Designing a nanobody against a Calidithermus YlxR protein

The target is a YlxR domain-containing protein from Calidithermus, and the sequence used here may be a single domain of it.

Target sequence: MKPKHVPERMCVACRRRRPKRELLRIVLTSEGPVIDPTGKKPGRGAYVCPDEAECWAEKKLRRFAGAKAATLSQALFTLLGPAVSEKPSS

Starting nanobody: EVQLQASGGGLVQAGGSLRLSCAASGRTSSTFYTAWFRQAPGKEREFVTAIHLIFGITSYTDSVKGRFTISRDNAKNTVYLEMNSLKPEDTAVYYCATSKYFGTDDLVSPDDYDYWGQGTQVTVSS

Predicted starting complex, target first:
Amino acid sequence: MKPKHVPERMCVACRRRRPKRELLRIVLTSEGPVIDPTGKKPGRGAYVCPDEAECWAEKKLRRFAGAKAATLSQALFTLLGPAVSEKPSS
Amino acid sequence: EVQLQASGGGLVQAGGSLRLSCAASGRTSSTFYTAWFRQAPGKEREFVTAIHLIFGITSYTDSVKGRFTISRDNAKNTVYLEMNSLKPEDTAVYYCATSKYFGTDDLVSPDDYDYWGQGTQVTVSS
């Protein structure tokens, strides 16, 4: 049976499209980007690969997070790093 | 791909305890949920319990609540199922399965899981 509609989103870092259920949601708040594991926080959402450490690099996140990219990068490595390989260099 | 090895099954008297293990290998960095399902002879595979490997959120089917505990050791890529107060009705082949799903919702359907282990037999005698 063909799936009729699988919601997909683009990872803000690598720009590849993946099923939304496989991605980690990030919400832009007035204080910067915040990781949203439930998907229920109000606000404009963006998505990032939780399984690709390259996608957590500050450089890859700068277009999305601006000045907060370093903070977001560190939060992602802290959350996901033990489950995936190397931490970022800084 | 991910390979799963379920182990720890055996024969035990009613009221006894067992600990199952589900060891994962291969591309485990893309799987974030692990569940145990079980299948008794002539029955459909049914959900038992699941754990989110990042957030540690667990869920249990009602018939095992208070008796079974799922846990994880991420350093060993292993998920455990502690089964206490076992009943003859718990007799089944126990399968572990993993999913690429990252959200924190319940994943109780076999269709939500991408990779499956071969299973381990649990037999509870009266």
């Amino acid at each position: 049976m063909k799936p009729k509609h699988v919601p997909e989103r683009m990872c803000v870092a690598c720009r590849r499209r993946r099923p939304k259920r496989e991605l980690l949601r990030i919400v832009l708040t007035s204080e910067g980007p915040v990781i949203d594991p439930t998907g229920k926080k109000p606000g404009r959402g963006a998505y990032v690969c939780p399984d690709e450490a390259e996608c957590w690099a500050e450089k890859k996140l700068r277009r999305f997070a601006g000045a907060k990219a370093a903070t977001l990068s560190q939060a992602l490595f802290t959350l996901l790093g033990p489950a995936v390989s190397e931490k970022p260099s800084s | 791909e991910v390979q799963l090895q379920a182990s720890g099954g055996g024969l035990v008297q009613a009221g006894g305890s067992l600990r199952l293990s589900c060891a994962a290998s291969g591309r485990t960095s893309s799987t974030f949920y692990t569940a145990w399902f079980r299948q008794a002879p002539g029955k459909e595979r049914e959900f038992v319990t699941a754990i989110h490997l990042i957030f540690g959120i667990t869920s249990y089917t009602d018939s095992v609540k208070g008796r079974f505990t799922i846990s994880r050791d991420n350093a060993k890529n292993t998920v455990y199922l502690e089964m206490n107060s076992l009943k003859p009705e718990d007799t089944a082949v126990y399968y572990c399965a993993t999913s690429k799903y990252f959200g924190t919702d319940d994943l109780v359907s076999p269709d939500d899981y991408d990779y499956w282990g071969q299973g381990t037999q649990v037999t509870v005698s009266s």

The site on the target combines Arg21, Glu22, Leu79 and Leu80 in helices, Leu24 in a strand, and Leu23, Pro37, Thr38, Lys40, Pro50 and Asp51 in loops. Numbering is sequential along each chain, with no antibody scheme applied.

All structures and binding outcomes here are computational estimates, and none has been measured. Each step mutates the nanobody and compares the result with the reference, the best design so far.

1. F32V+Y101F+T104V alters CDR1 and CDR3. Phe32 rests on the target's Pro50 and Asp51, Tyr101 lies against its Arg21, and Thr104 grazes its Pro37 and Thr38. The variant scores far below the reference and has no reliable pose. Valine may be too short to replace the ring at 32, but the three effects cannot be separated.

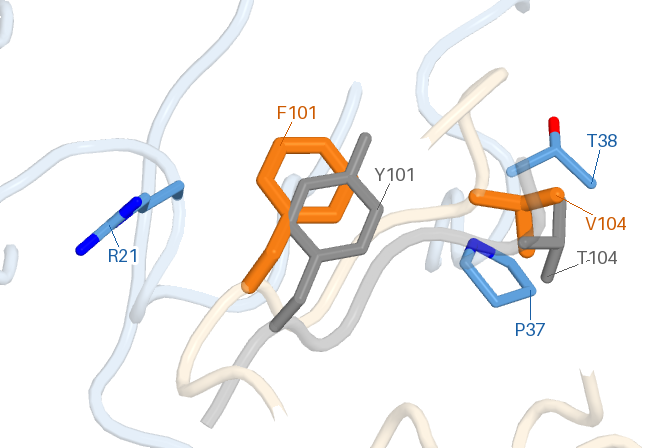
T104V and Y101F near target Arg21, Pro37 and Thr38, with old side chains gray, new ones orange and target residues blue. These views use one predicted model apiece and draw its polar contacts as dashes; the text goes by what most predictions agree on, which may be fewer bonds.

2. S30T+K100G replaces a serine that hydrogen-bonds to target Asp51 and a lysine that leans on target Glu22. Predicted binding is reduced, and the nanobody's placement becomes uncertain. Losing a positive side chain beside a glutamate could contribute, as could branching at position 30.

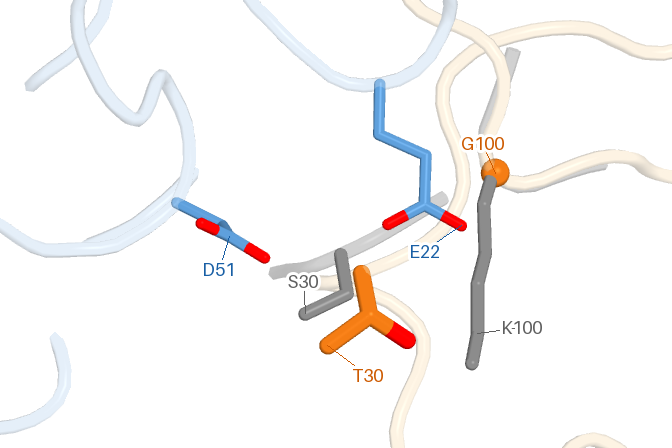
K100G and S30T with target Glu22 and Asp51.

3. F102S+G103P+D112N falls within CDR3. Phe102 shares a backbone hydrogen bond with target Arg21 and sits among target Leu23, Leu24, Pro50 and Leu80, while Gly103 and Asp112 only brush Arg21. The design is predicted to bind far worse, with no dependable pose. Serine probably leaves the hydrophobic pocket empty, and proline may distort the loop.

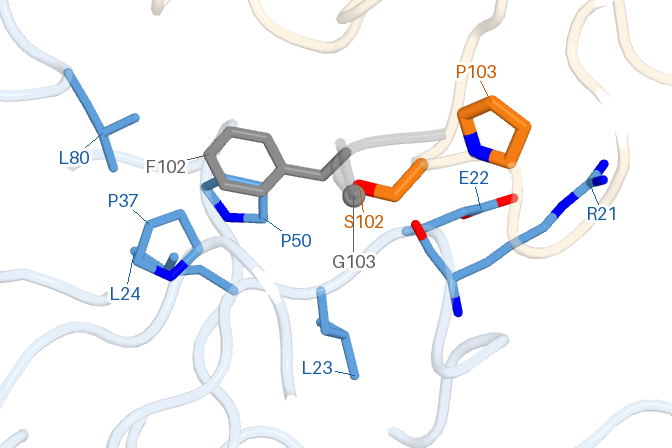
F102S and G103P laid onto the reference pose, near target Arg21, Leu24, Pro50 and Leu80.

4. F102Y+G103T+T104F enlarges the pocket residue and its two neighbours, both of which lightly touch target Pro37. This is expected to be a much weaker binder, and it cannot be placed with confidence. Three larger side chains in a row may crowd the site.

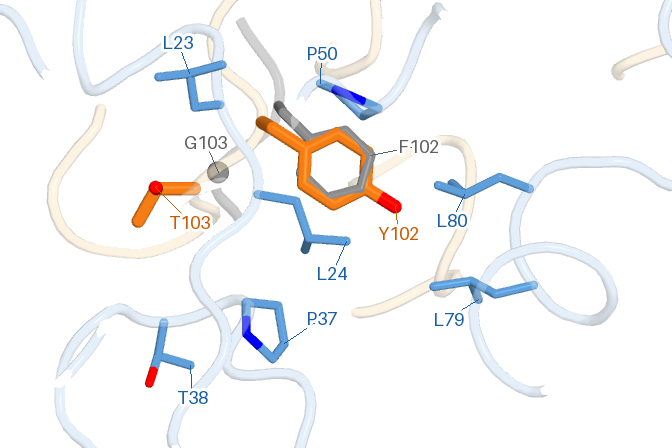
F102Y and G103T among target Leu23, Leu24, Pro37, Pro50 and Leu80.

5. S29W+G103T changes a CDR1 serine lying against target Val84 and the glycine that skims target Arg21 and Pro37. Predicted binding is improved, making this the reference. Trp29 spreads over target Val84, Lys87 and Pro88, while Thr103 presses on Arg21 and bonds to it backbone to backbone. Together these gains seem to outweigh a lost hydrogen bond from nanobody Ser30 to target Asp51.

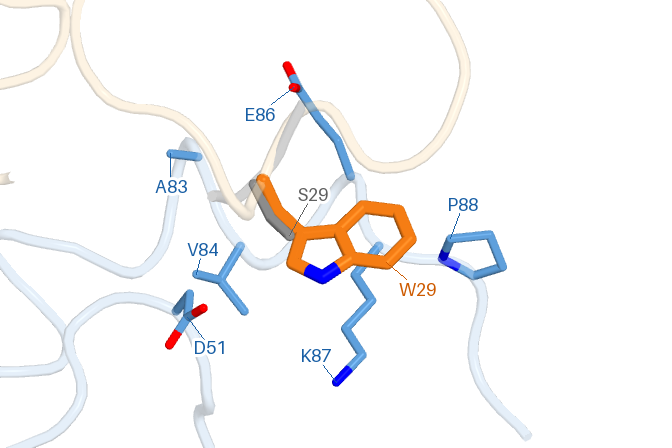
S29W beside target Val84, Lys87 and Pro88.

6. F55I+D114N replaces a CDR2 ring that contacts target Pro37 and Leu79, and a CDR3 aspartate salt-bridged to target Lys2. The pair scores above the reference and is carried forward. Ile55 keeps only Pro37, Asn114 has no lasting contact, and nanobody Thr104 gains a hydrogen bond to the backbone of target Thr38. A smaller residue at 55 may let CDR3 settle differently.

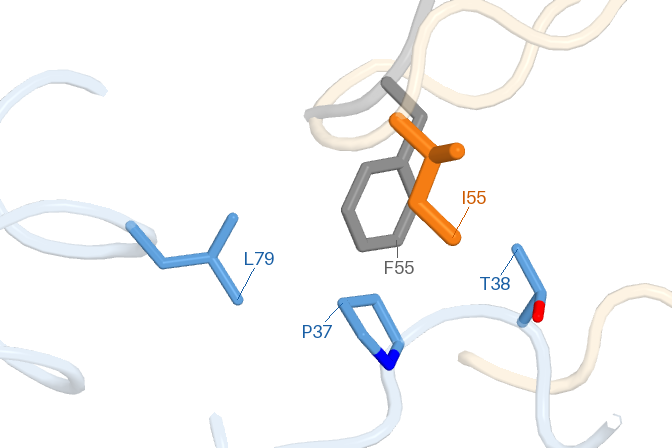
F55I with target Pro37, Thr38 and Leu79.

7. F102M+D112S swaps the pocket phenylalanine and an aspartate that now forms salt bridges with target Lys4 and Arg21. The variant is predicted to bind worse. Met102 keeps the backbone bond and most of the pocket but misses target Leu80, and Ser112 makes neither bridge. Either a poorer hydrophobic fit or the missing charge could be responsible.

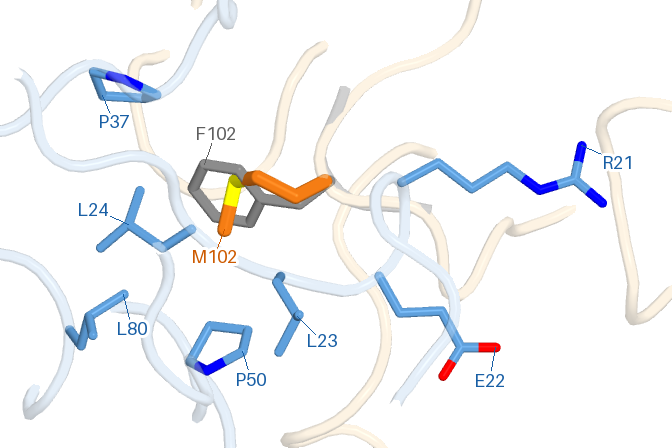
F102M among target Arg21, Leu24, Pro37, Pro50 and Leu80.

8. F32N+D112I makes the ring on target Pro50 and Asp51 a small polar group, and the partner of target Lys4 and Arg21 a hydrophobic one. Predicted binding is sharply reduced. Asn32 loses steady contact, Ile112 only grazes Arg21, and in the shifted pose nanobody Ile54 leaves target Leu79 and Leu80. Two supports appear to have gone at once.

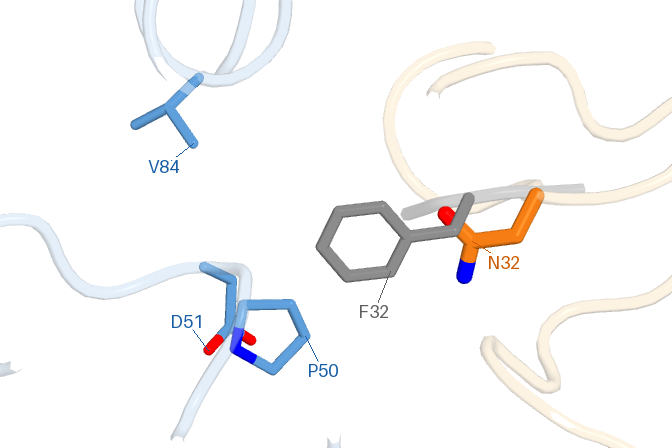
F32N near target Pro50, Asp51 and Val84.

9. W29S+Y33N+Y101L changes three aromatics: Trp29 on target Val84, Tyr33 with no steady contact, and Tyr101 against target Arg21 and Glu22. The result is expected to be a stronger binder and becomes the reference. The pose shifts, Leu101 keeps both partners, Ser29 skims target Asp51, and Asn33 stays off the interface. The contacts do not explain the gain, though the tryptophan is evidently dispensable here.

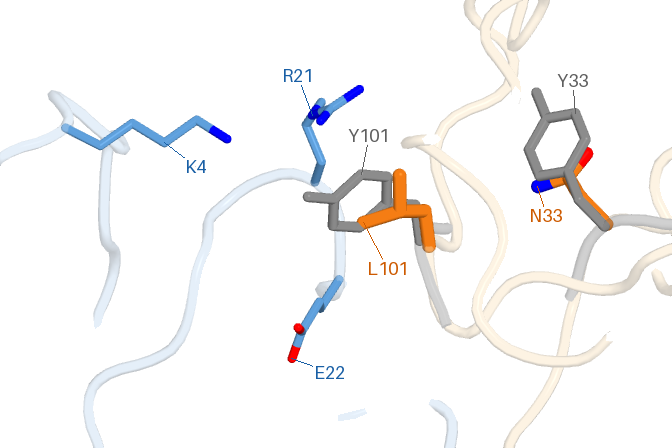
Y101L and Y33N with target Lys4, Arg21 and Glu22.

10. F102Y+L107Y adds a hydroxyl to the pocket ring and replaces a CDR3 leucine at the edge of target Arg21. It scores below the reference. The nanobody shifts and Tyr102 loses target Leu80, while Tyr107 gains nothing. A polar tip probably suits this leucine-lined pocket less well.

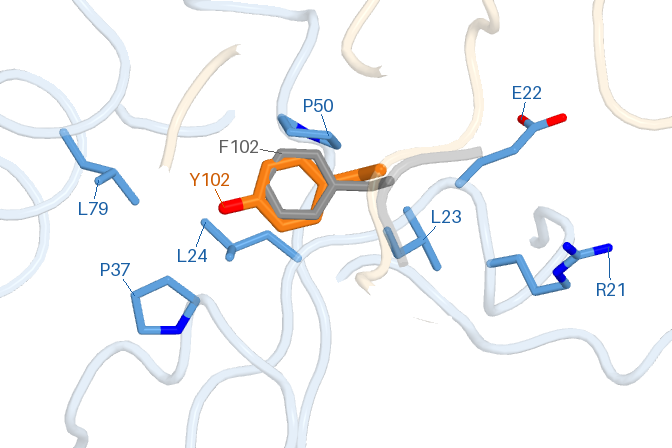
F102Y with target Leu23, Leu24, Pro37 and Pro50.

11. S29R+S30K+F102Y combines the same pocket mutation with positive charges in place of two serines that brush target Asp51. Predicted binding is essentially unchanged, so the reference stays. In a shifted pose, Tyr102 again misses target Leu80 but hydrogen-bonds to the backbone of target Pro37. Arg29 meets target Ala83 and Val84, and Lys30 forms a salt bridge with target Glu52. These additions may offset a cost of the tyrosine.

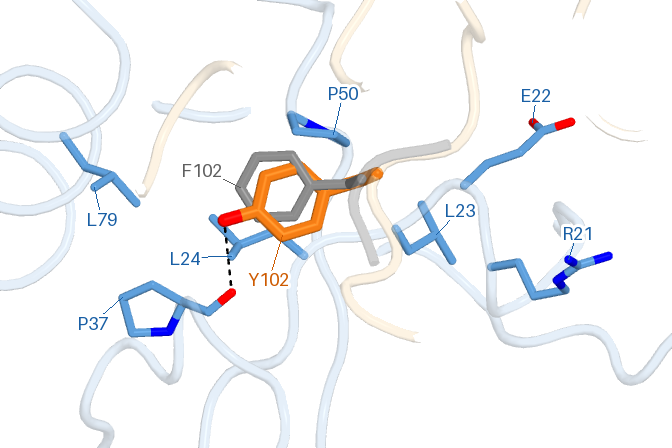
F102Y near target Arg21, Leu24, Pro37 and Pro50.

12. F32Y+L101Y+T103S changes the ring on target Pro50 and Asp51 and two CDR3 residues lying against target Arg21. The design is predicted to bind worse. All three keep their partners, and Tyr32 adds hydrogen bonds to the backbone of Pro50 and Asp51, but nanobody Thr104 leaves target Thr38. The cause is unclear, although new hydrogen bonds do not always repay the cost of shedding water.

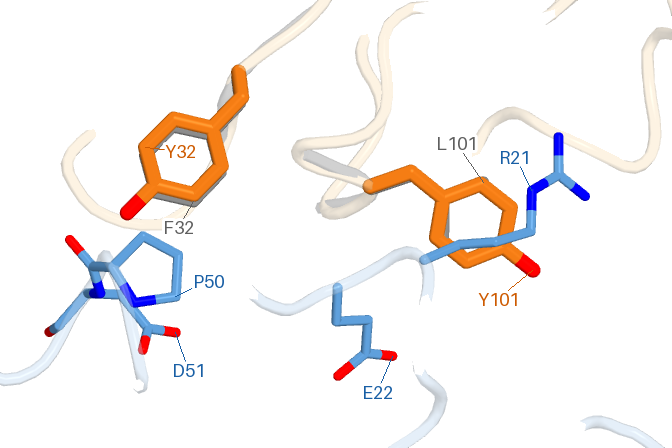
F32Y and L101Y with target Arg21, Glu22, Pro50 and Asp51.

13. I55E+F102I+D112F alters the contact with target Pro37, the pocket ring and the salt bridge to target Arg21. This scores far below the reference. Glu55 still meets Pro37, but Ile102 covers only target Leu24 and Pro50. Phe112 touches Arg21 without pairing its charge, and nanobody Thr103 loses its backbone bond. An underfilled pocket is a likely contributor, and a new bridge from nanobody Asp105 to Arg21 does not rescue the variant.

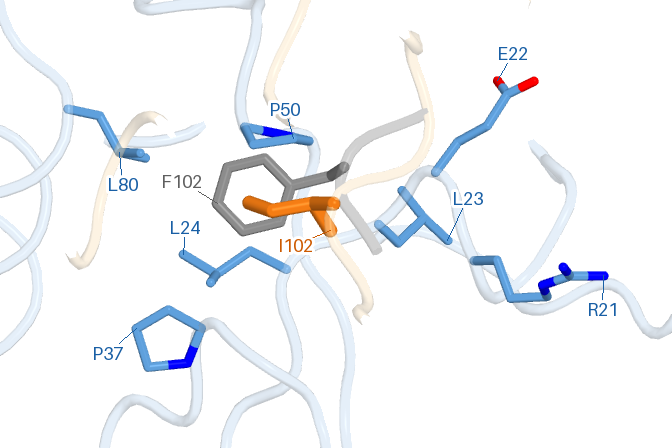
F102I among target Leu23, Leu24, Pro37, Pro50 and Leu80.

14. L101T+D105Y replaces the leucine across target Arg21 and Glu22 and an aspartate just reaching target Lys40. A much weaker binder is expected. Thr101 hydrogen-bonds to Arg21 but leaves Glu22, and Tyr105 rests on Lys40. The pose shifts, costing nanobody Thr103 its backbone bond and Thr104 its contact with target Thr38, which probably outweighs the gains.

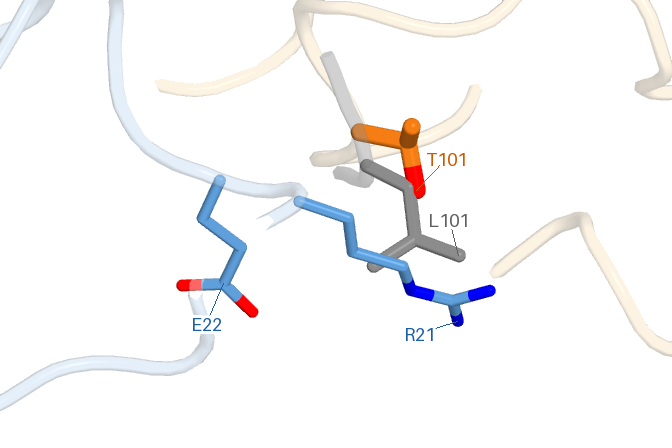
L101T beside target Arg21 and Glu22.

15. I57Q+F102S+T104S changes the pocket ring and two residues by target Thr38, which Ile57 grazes and Thr104 contacts more fully. Predicted binding is greatly reduced, and no reliable pose emerges. As in step 3, a small polar residue in the hydrophobic pocket is the main suspect, though neither step tests it alone.

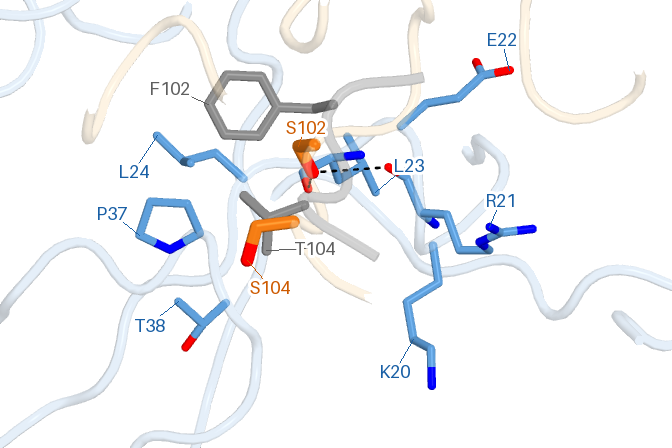
F102S and T104S near target Arg21, Leu23, Leu24, Pro37 and Thr38.

16. N33Y+T103G restores two starting residues. Asn33 has no steady contact, whereas Thr103 both bonds to and leans on target Arg21. The variant is predicted to bind worse. Tyr33 stays clear of the target, and Gly103 keeps only the backbone bond. Lost packing or a floppier loop could explain this, though an indirect effect of position 33 remains possible.

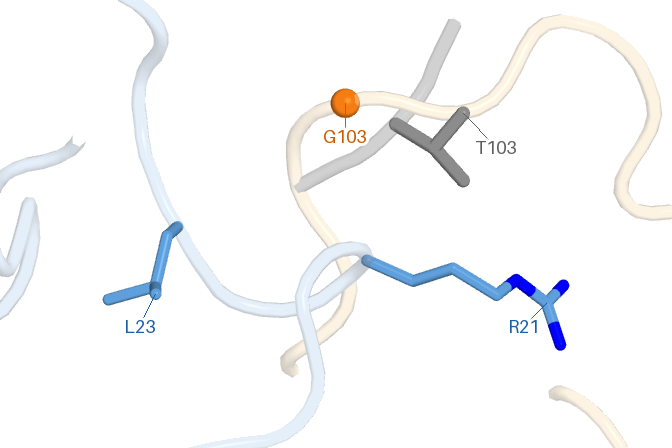
T103G with target Arg21 and Leu23.

17. I55F+T103G reverts the isoleucine on target Pro37 together with the threonine on target Arg21. It scores far below the reference. Phe55 regains target Leu79, but the pose moves, Gly103 loses the backbone bond and nanobody Thr104 leaves target Thr38. The larger ring and more flexible loop may jointly unseat CDR3.

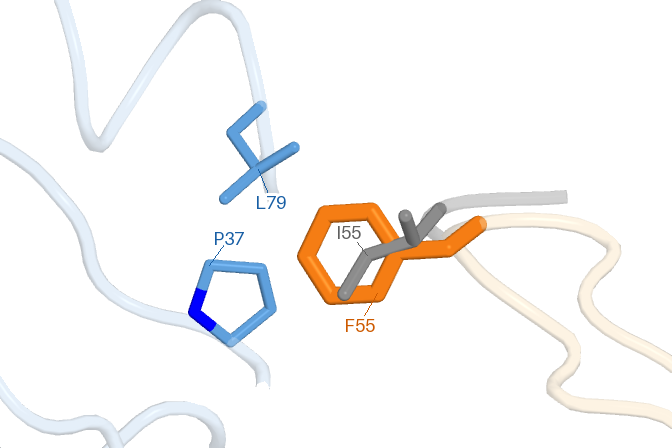
I55F beside target Pro37 and Leu79.

18. S29Q+T103D changes a serine skimming target Asp51 and the threonine held against target Arg21. The variant scores about level with the reference and is not kept. Gln29 remains peripheral, while Asp103 still lies against Arg21 and trades the backbone bond for a salt bridge. Charge pairing seems to compensate.

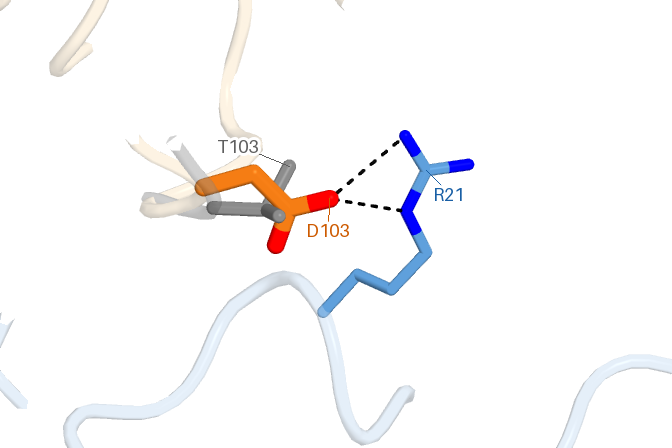
T103D next to target Arg21.

The best design is the one from step 9, which carries Y33N+F55I+Y101L+G103T+D114N relative to the start. It is predicted to bind far better than the starting nanobody, and its interface is modelled with confidence.

Final nanobody: EVQLQASGGGLVQAGGSLRLSCAASGRTSSTFNTAWFRQAPGKEREFVTAIHLIIGITSYTDSVKGRFTISRDNAKNTVYLEMNSLKPEDTAVYYCATSKLFTTDDLVSPDDYNYWGQGTQVTVSS

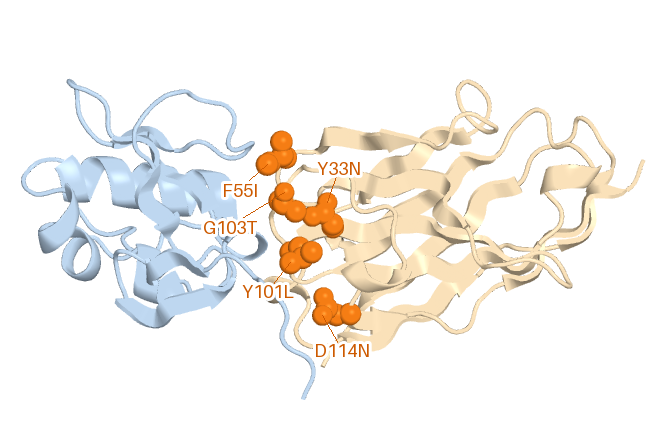
The final complex, with the target pale blue, the nanobody pale orange and side chains that differ from the start as orange spheres.

The predictions favor a binder that fills the target's hydrophobic pocket and surrounds its Arg21, though every step combines mutations, so individual preferences are inferred. At nanobody position 102 they favor phenylalanine, which reaches target Leu23, Leu24, Pro37, Pro50 and Leu80. No replacement with a reliable pose keeps Leu80. Target Arg21 is held by backbone bonds from nanobody Phe102 and Thr103, packing from Leu101, and the negative charge of Asp112. Position 103 appears to need a side chain that rests on the arginine, with threonine suitable and aspartate tolerated.

Around this core, the favored nanobody has Phe32 on target Pro50 and Asp51, Ile54 on target Leu79 and Leu80, the compact Ile55 on target Pro37, and Thr104 on target Thr38. Position 29 accepts varied side chains. The predictions argue against shrinking the rings at 32 or 102 or making them polar, removing the charge at 112, returning to glycine at 103, and adding peripheral contacts at the expense of CDR3's fit.